A two-helix minibinder against ribosome hibernation promoting factor

The starting design is a 70-residue minibinder that lays two helices across the strands and adjoining loops of its target, the ribosome hibernation promoting factor from Bdellovibrionota.

Target sequence: MTLNISFKHLDPTDAIKNYTSEKSEKLRKYFNGKTAISWNFTVEKANHIAHCHLIGNNMNYFGEATTTDLYASIDLAIDKIETQLRKHKEKIKNHHKQAKETNEEESS

Starting binder sequence: PSREEIIDALQDVLQFLFNLVIFYANKWNKVNDQEPSEENEIKKEIYSQRIDVLLDLYDYTNEILERVRQ

On the binder's first helix, F18 lies against target A36, I37, S38, H53 and I55, with V21 and I22 alongside it. Binder Q11 and N26 form hydrogen bonds to target N4 and N60 respectively, while W28 and N29 meet the target around N58 and M59. On the second helix, S48 and I51 face target N58, L55 and D56 meet target K34, and Y58, D59 and N62 gather around target T2. All structures and outcomes here are computed predictions of the interface, not measurements. Each candidate is built on and compared with the current lead, the best design up to that point.

The first candidate carries E45A, and predicted binding is essentially unchanged. Neither glutamate nor alanine makes a lasting target contact from this spot on the second helix, so the lost charge appears to matter little. The starting design remains the current lead.

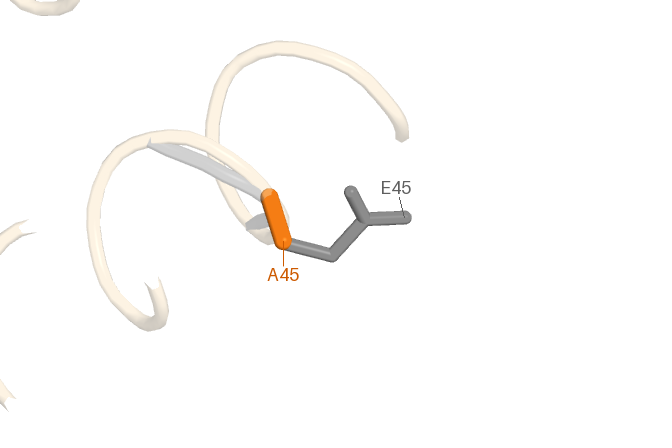
Binder change E45A, with the old side chain in gray laid onto the new pose and the new one in orange; target residues, blue in close-ups, are too distant to appear. Throughout, dashed lines are the polar contacts of just the one model drawn; only those that persist from model to model count as bonds in the text.

With L14I, computed binding goes up. Leucine on the first helix only grazes target N4, whereas isoleucine rests against it, and binder Y58 gains a hydrogen bond to the backbone of target I37. A side chain that branches nearer the helix may fit this strand more closely. L14I is carried forward.

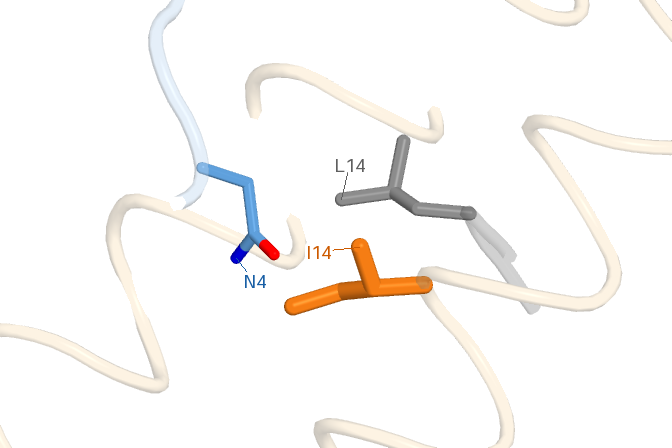
Binder change L14I beside target N4.

I14D, at the same position, ranks about level with the current lead. Aspartate hardly reaches target N4, and the bond from binder Y58 to target I37 disappears. Both gains of the previous candidate are thus lost at no clear cost, so those contacts do not fully explain its advantage. Isoleucine stays.

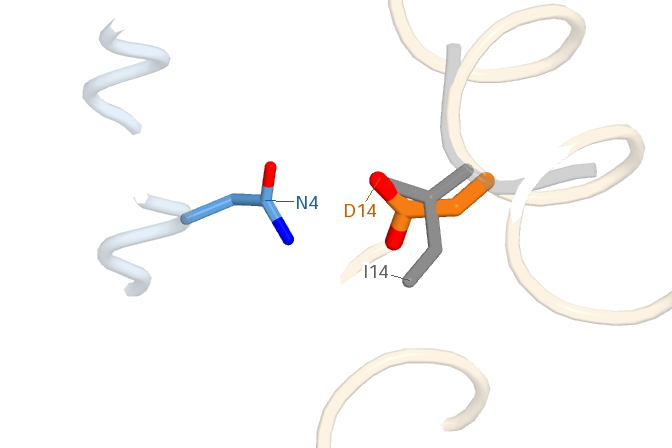
Binder change I14D beside target N4.

The candidate combining D33E and Y58D ranks far worse, and it cannot be placed reliably on the target. In the current lead, binder D33 has no stable contact, while Y58 lies against target T2 and A36 and bonds to the I37 backbone. Replacing that ring with a short, charged side chain is the likelier cause, though the two changes are not tested separately.

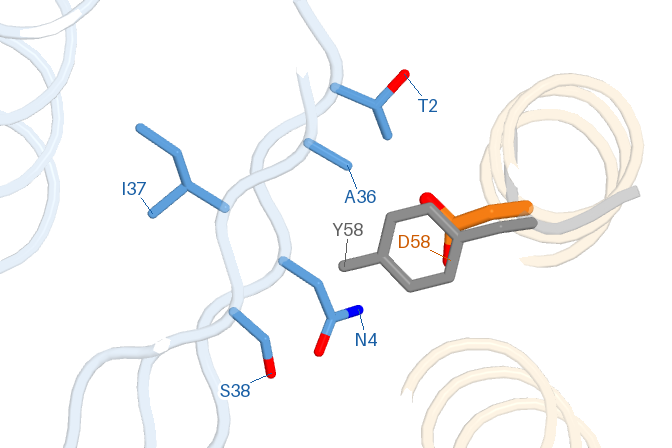
Y58D laid onto the earlier pose, with target T2, N4, A36, I37 and S38.

D56Q sends computed binding sharply down. The aspartate, on the second helix, forms a salt bridge with K34 in a target loop. Glutamine is polar but neutral, holds no lasting contact here, and the binder shifts. This single change suggests that the charge pair helps fix the binder's position.

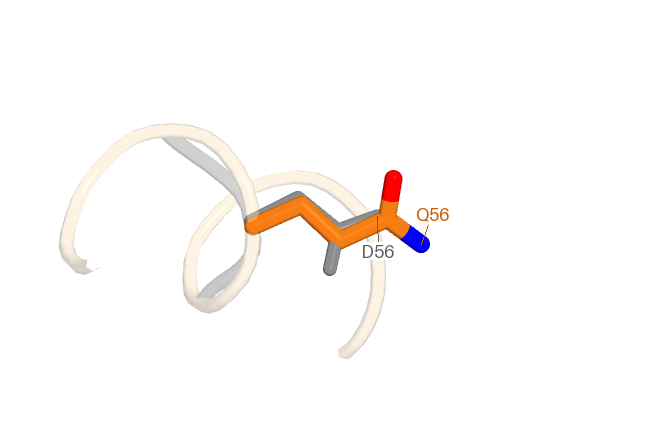
D56Q with the old binder laid onto the new pose and no target residue near enough to draw.

Together, I22R and A25Q greatly reduce predicted binding. Arginine keeps isoleucine's contact with target H53 and trades N60 for I55. Where alanine only brushes the target, glutamine presses against N58 and M59 and bonds to the N58 backbone. Binder D52 also gains a salt bridge to target K34. However, binder W28 and N29 lose target M59, and binder S48 loses its bond to target N58, so the longer side chains may make their contacts at their neighbors' expense.

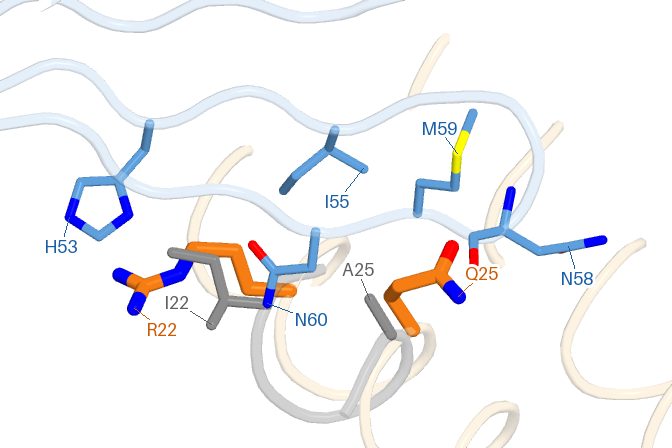
Binder changes A25Q and I22R among target H53, I55, N58, M59 and N60.

D52S ranks worse than the current lead. Aspartate on the second helix is only just in reach of target K34, while serine forms a hydrogen bond to it. A negative charge near the lysine may be worth more than a neutral hydrogen bond, since electrostatic attraction does not require close contact.

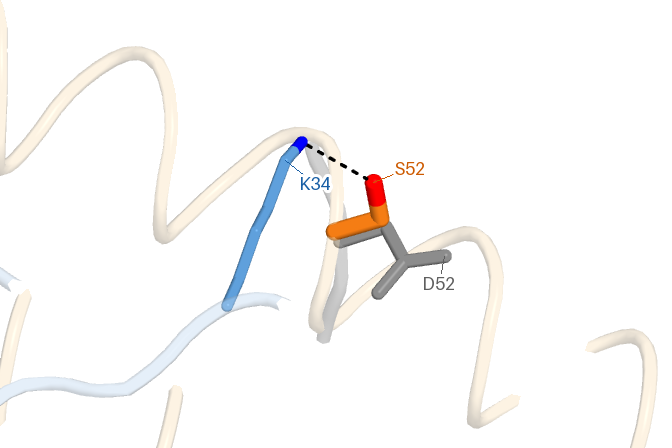
Binder change D52S beside target K34.

When N29L is paired with Y58E, computed binding falls steeply, and no dependable pose emerges. The changes replace an asparagine that touches target M59 and the tyrosine that meets target T2, A36 and I37. As with Y58D, an acid may be poorly suited to the partly nonpolar surface under binder position 58, but N29L could share the blame.

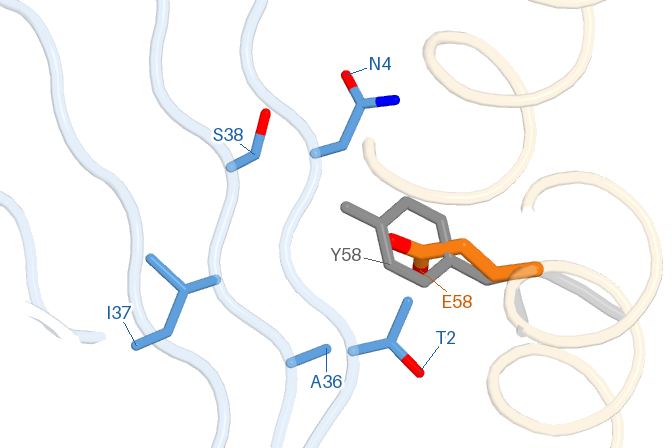
Y58E laid onto the earlier pose, with target T2, N4, A36, I37 and S38.

A25I on its own ranks far worse. The alanine sits just off target N58, M59 and N60, and with isoleucine there the binder's placement becomes uncertain. The first helix probably passes too close to the target for a bulky, branched side chain, which would also fit the result of the candidate containing A25Q.

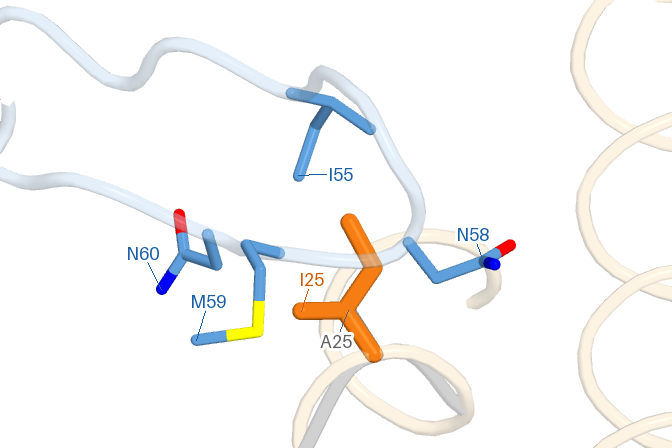
A25I laid onto the earlier pose, with target I55, N58, M59 and N60.

Predicted binding is much reduced by D52I. There is no trustworthy pose from which to read new contacts, but isoleucine can offer target K34 neither aspartate's charge nor serine's hydrogen bond. The order of the three residues suggests that this binder position prefers a polar group, ideally an acidic one.

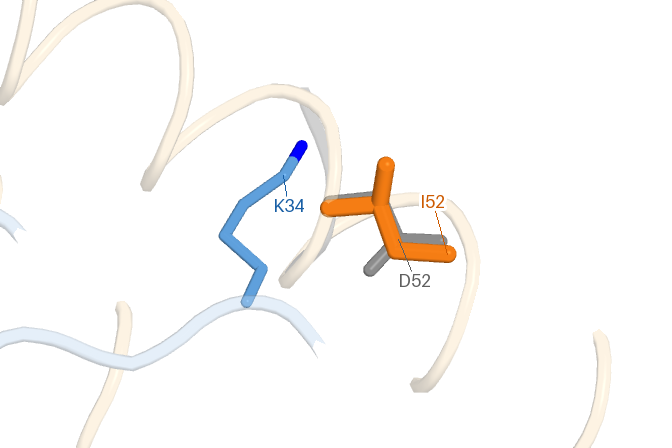
D52I laid onto the earlier pose, near target K34.

The next candidate joins N19D with I22A, and predicted binding is improved. Binder position 19 has no settled contact before or after. At position 22, isoleucine's contacts with target H53 and N60 give way to a hydrogen bond from the alanine backbone to N60. Binder Y58 moves its hydrogen bond from target I37 to N4, while binder I14 and L55 come away from target N4 and I55 respectively. A smaller side chain may let the helix settle differently, although the new charge could also contribute. Both changes enter the current lead.

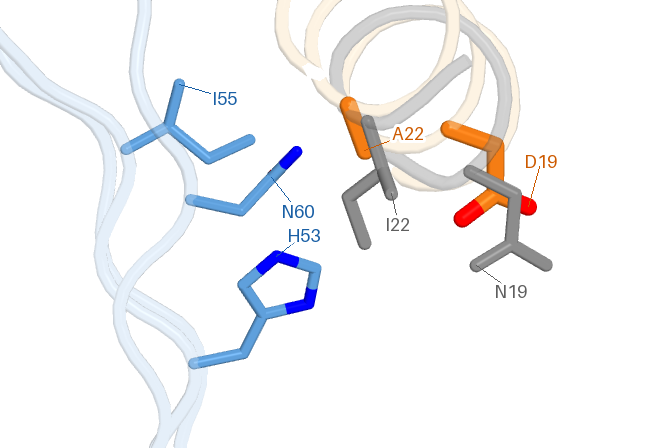
Binder changes I22A and N19D, with target H53, I55 and N60.

Y60F leaves computed binding about where it is. Neither ring engages the target consistently from this position on the second helix, so removing the hydroxyl has little to disturb. The tyrosine is retained.

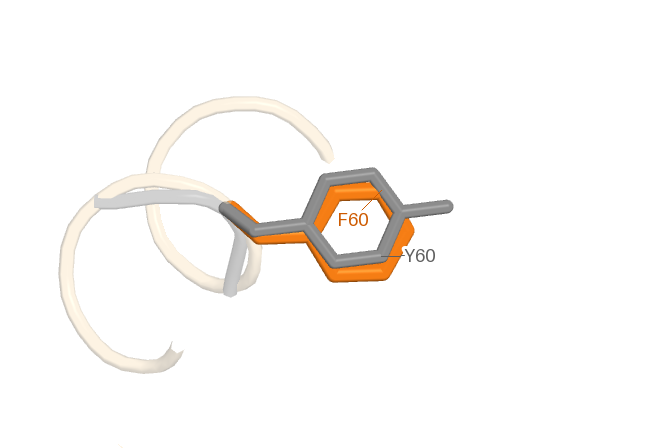
Binder change Y60F, with no target residue close enough to show.

With V21A and Y58I, the design ranks better. Both positions loosen their own contacts: alanine only skims target I55, which valine rests against, and isoleucine just reaches target T2 and A36, without tyrosine's bond to N4. Binder A22 also loses its backbone bond to target N60. In exchange, binder Q11 bonds to target N4 and touches S6, and binder I14 returns to N4. Less bulk may let the first helix sit more closely on that strand. Neither change can be credited alone, and both are carried forward.

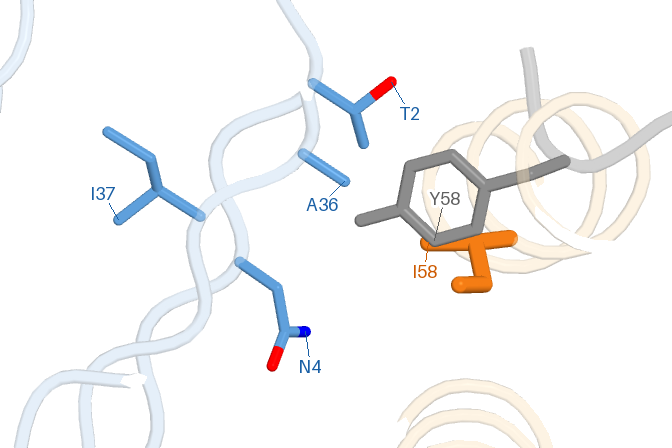
Binder change Y58I, with target T2, N4, A36 and I37.

Computed binding drops heavily with F18E and L55A, and the binder has no well-defined placement. In the current lead, F18 covers target A36, I37, S38, H53 and I55, and binder L55 lies against target K34 and I55. Putting a charge on that largely nonpolar patch while shortening the leucine probably dismantles the hydrophobic center of the interface, though each change's share is unknown.

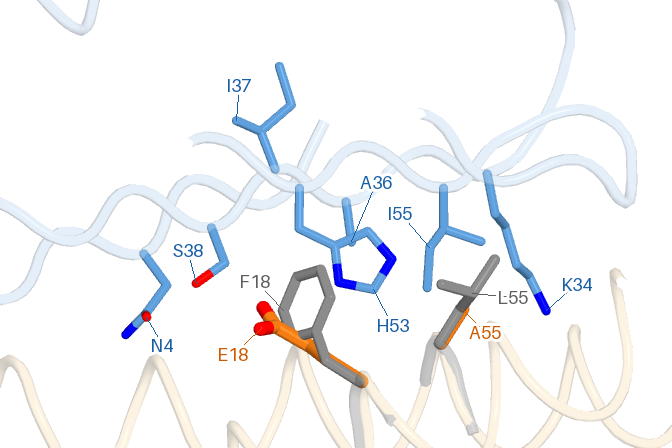
F18E and L55A laid onto the earlier pose, with target K34, A36, I37, S38, H53 and I55.

D33N with S48D makes no appreciable difference to the ranking. In the current lead, D33 has a salt bridge to K91 on a target helix, which asparagine gives up. Aspartate at binder position 48 keeps serine's hydrogen bond to target N58 and sits more snugly against it, while binder A22 exchanges its packing against target N60 for a backbone bond. The effects may be small or may cancel, and neither change is kept.

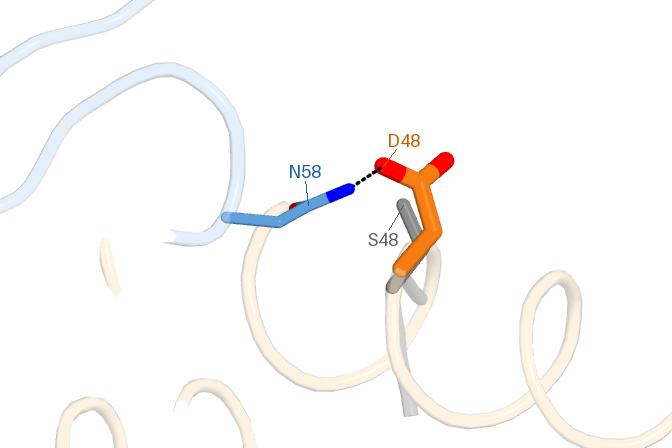
Binder change S48D beside target N58.

A22V and L55E together rank far worse. The binder adopts a different pose, with position 22 touching target I55 instead of N60. Binder position 55 leaves target K34 and I55 and forms hydrogen bonds to T2 and its backbone. Glutamate plausibly cannot replace leucine's nonpolar contacts, and valine's added bulk may also matter.

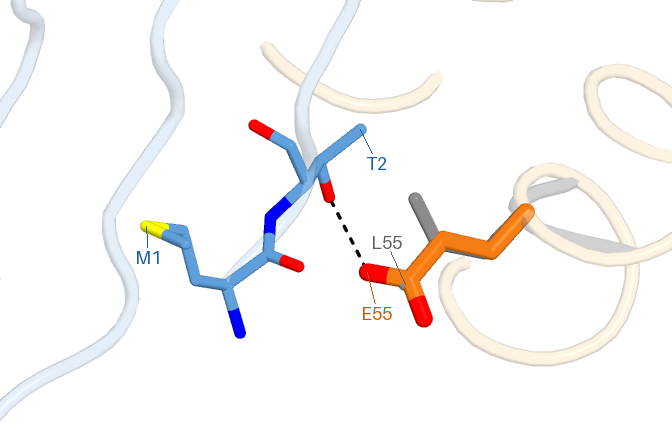
L55E with the old binder laid onto the new pose, near target M1 and T2.

For A25H with D59T, predicted binding is strongly reduced. Histidine meets target N60 and F62, where alanine meets M59 and N60. Threonine loses aspartate's hydrogen bond to target T2 and only brushes T2 and K34. The binder shifts, bringing its A22 to target F62 and its L55 to target T35 and A36, but breaking the bond from binder N26 to target N60. This again fits crowding at position 25, though D59T may add to the loss.

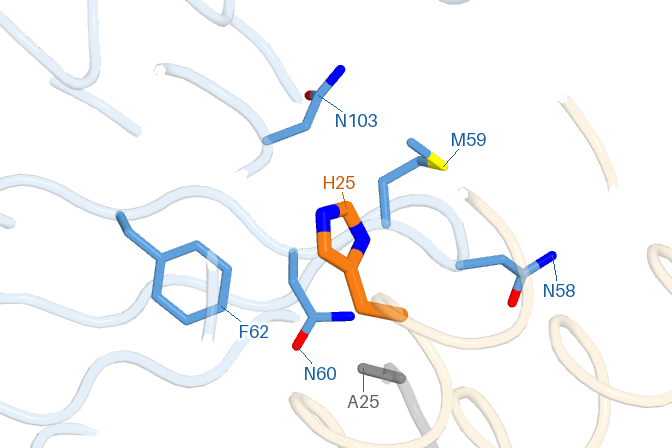
Binder change A25H among target N58, M59, N60 and F62.

W28Y ranks much the same as the current lead. Tryptophan on the first helix spans target N58 and M59, whereas tyrosine reaches only N58. The smaller aromatic ring appears sufficient but brings no advantage, so tryptophan stays.

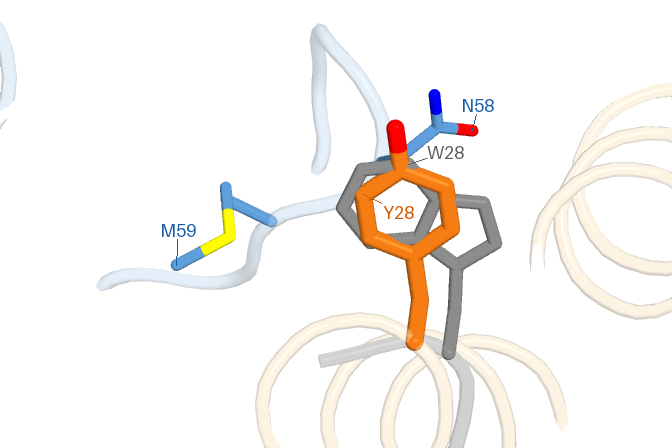
Binder change W28Y beside target N58 and M59.

With I51E, computed binding holds roughly steady. Isoleucine leans on target N58, while glutamate touches target I55 and bonds to the backbone of N57 and N58. Binder A21 and A25 gain contact with target I55 and N58 respectively, but binder A22 loses target N60, and binder A25 and N29 lose target M59. The gains and losses seem to balance, and the change is not adopted.

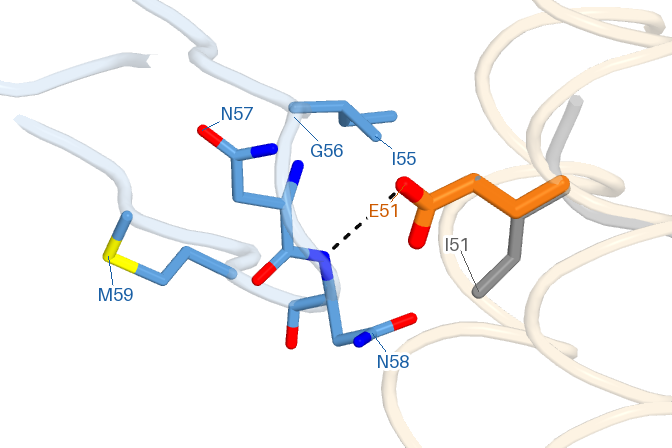
Binder change I51E, with target I55, G56, N57, N58 and M59.

The best design overall carries L14I, N19D, V21A, I22A and Y58I. It ranks far better than the start, and its interface is predicted with confidence.

Final binder sequence: PSREEIIDALQDVIQFLFDLAAFYANKWNKVNDQEPSEENEIKKEIYSQRIDVLLDLIDYTNEILERVRQ

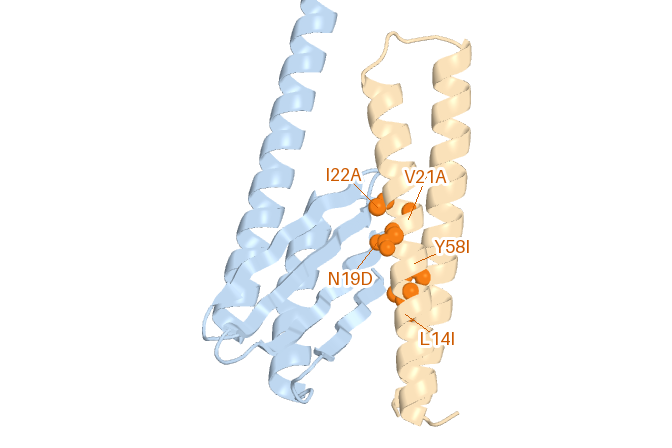
The final complex, with the target in pale blue, the binder in pale orange and side chains that differ from the start as orange spheres.

Against this target, the predictions favor a nonpolar center, with binder F18 over the strands around target A36, H53 and I55, and binder L55 beside it. They also favor aspartates at binder positions 52 and 56, near target K34, a preference supported by single changes at both. Polar side chains line the edges in the best design: Q11 and N62 bond to target N4, D59 to target T2, N26 to target N60 and S48 to target N58, while binder N62 and R69 reach the backbone of target L3 and I5.

Where the first helix passes target I55 through N60, small side chains fare best. Alanine is most clearly preferred at binder position 25, with support at 21 and 22 coming only from paired changes. Binder position 28 accepts either aromatic ring tried, and positions 14, 48 and 51 tolerate an acid. The predictions argue against bulk at binder position 25, against removing the negative charges near target K34 and, on the evidence of paired changes, against acids in place of the hydrophobic or aromatic side chains at binder positions 18, 55 and 58.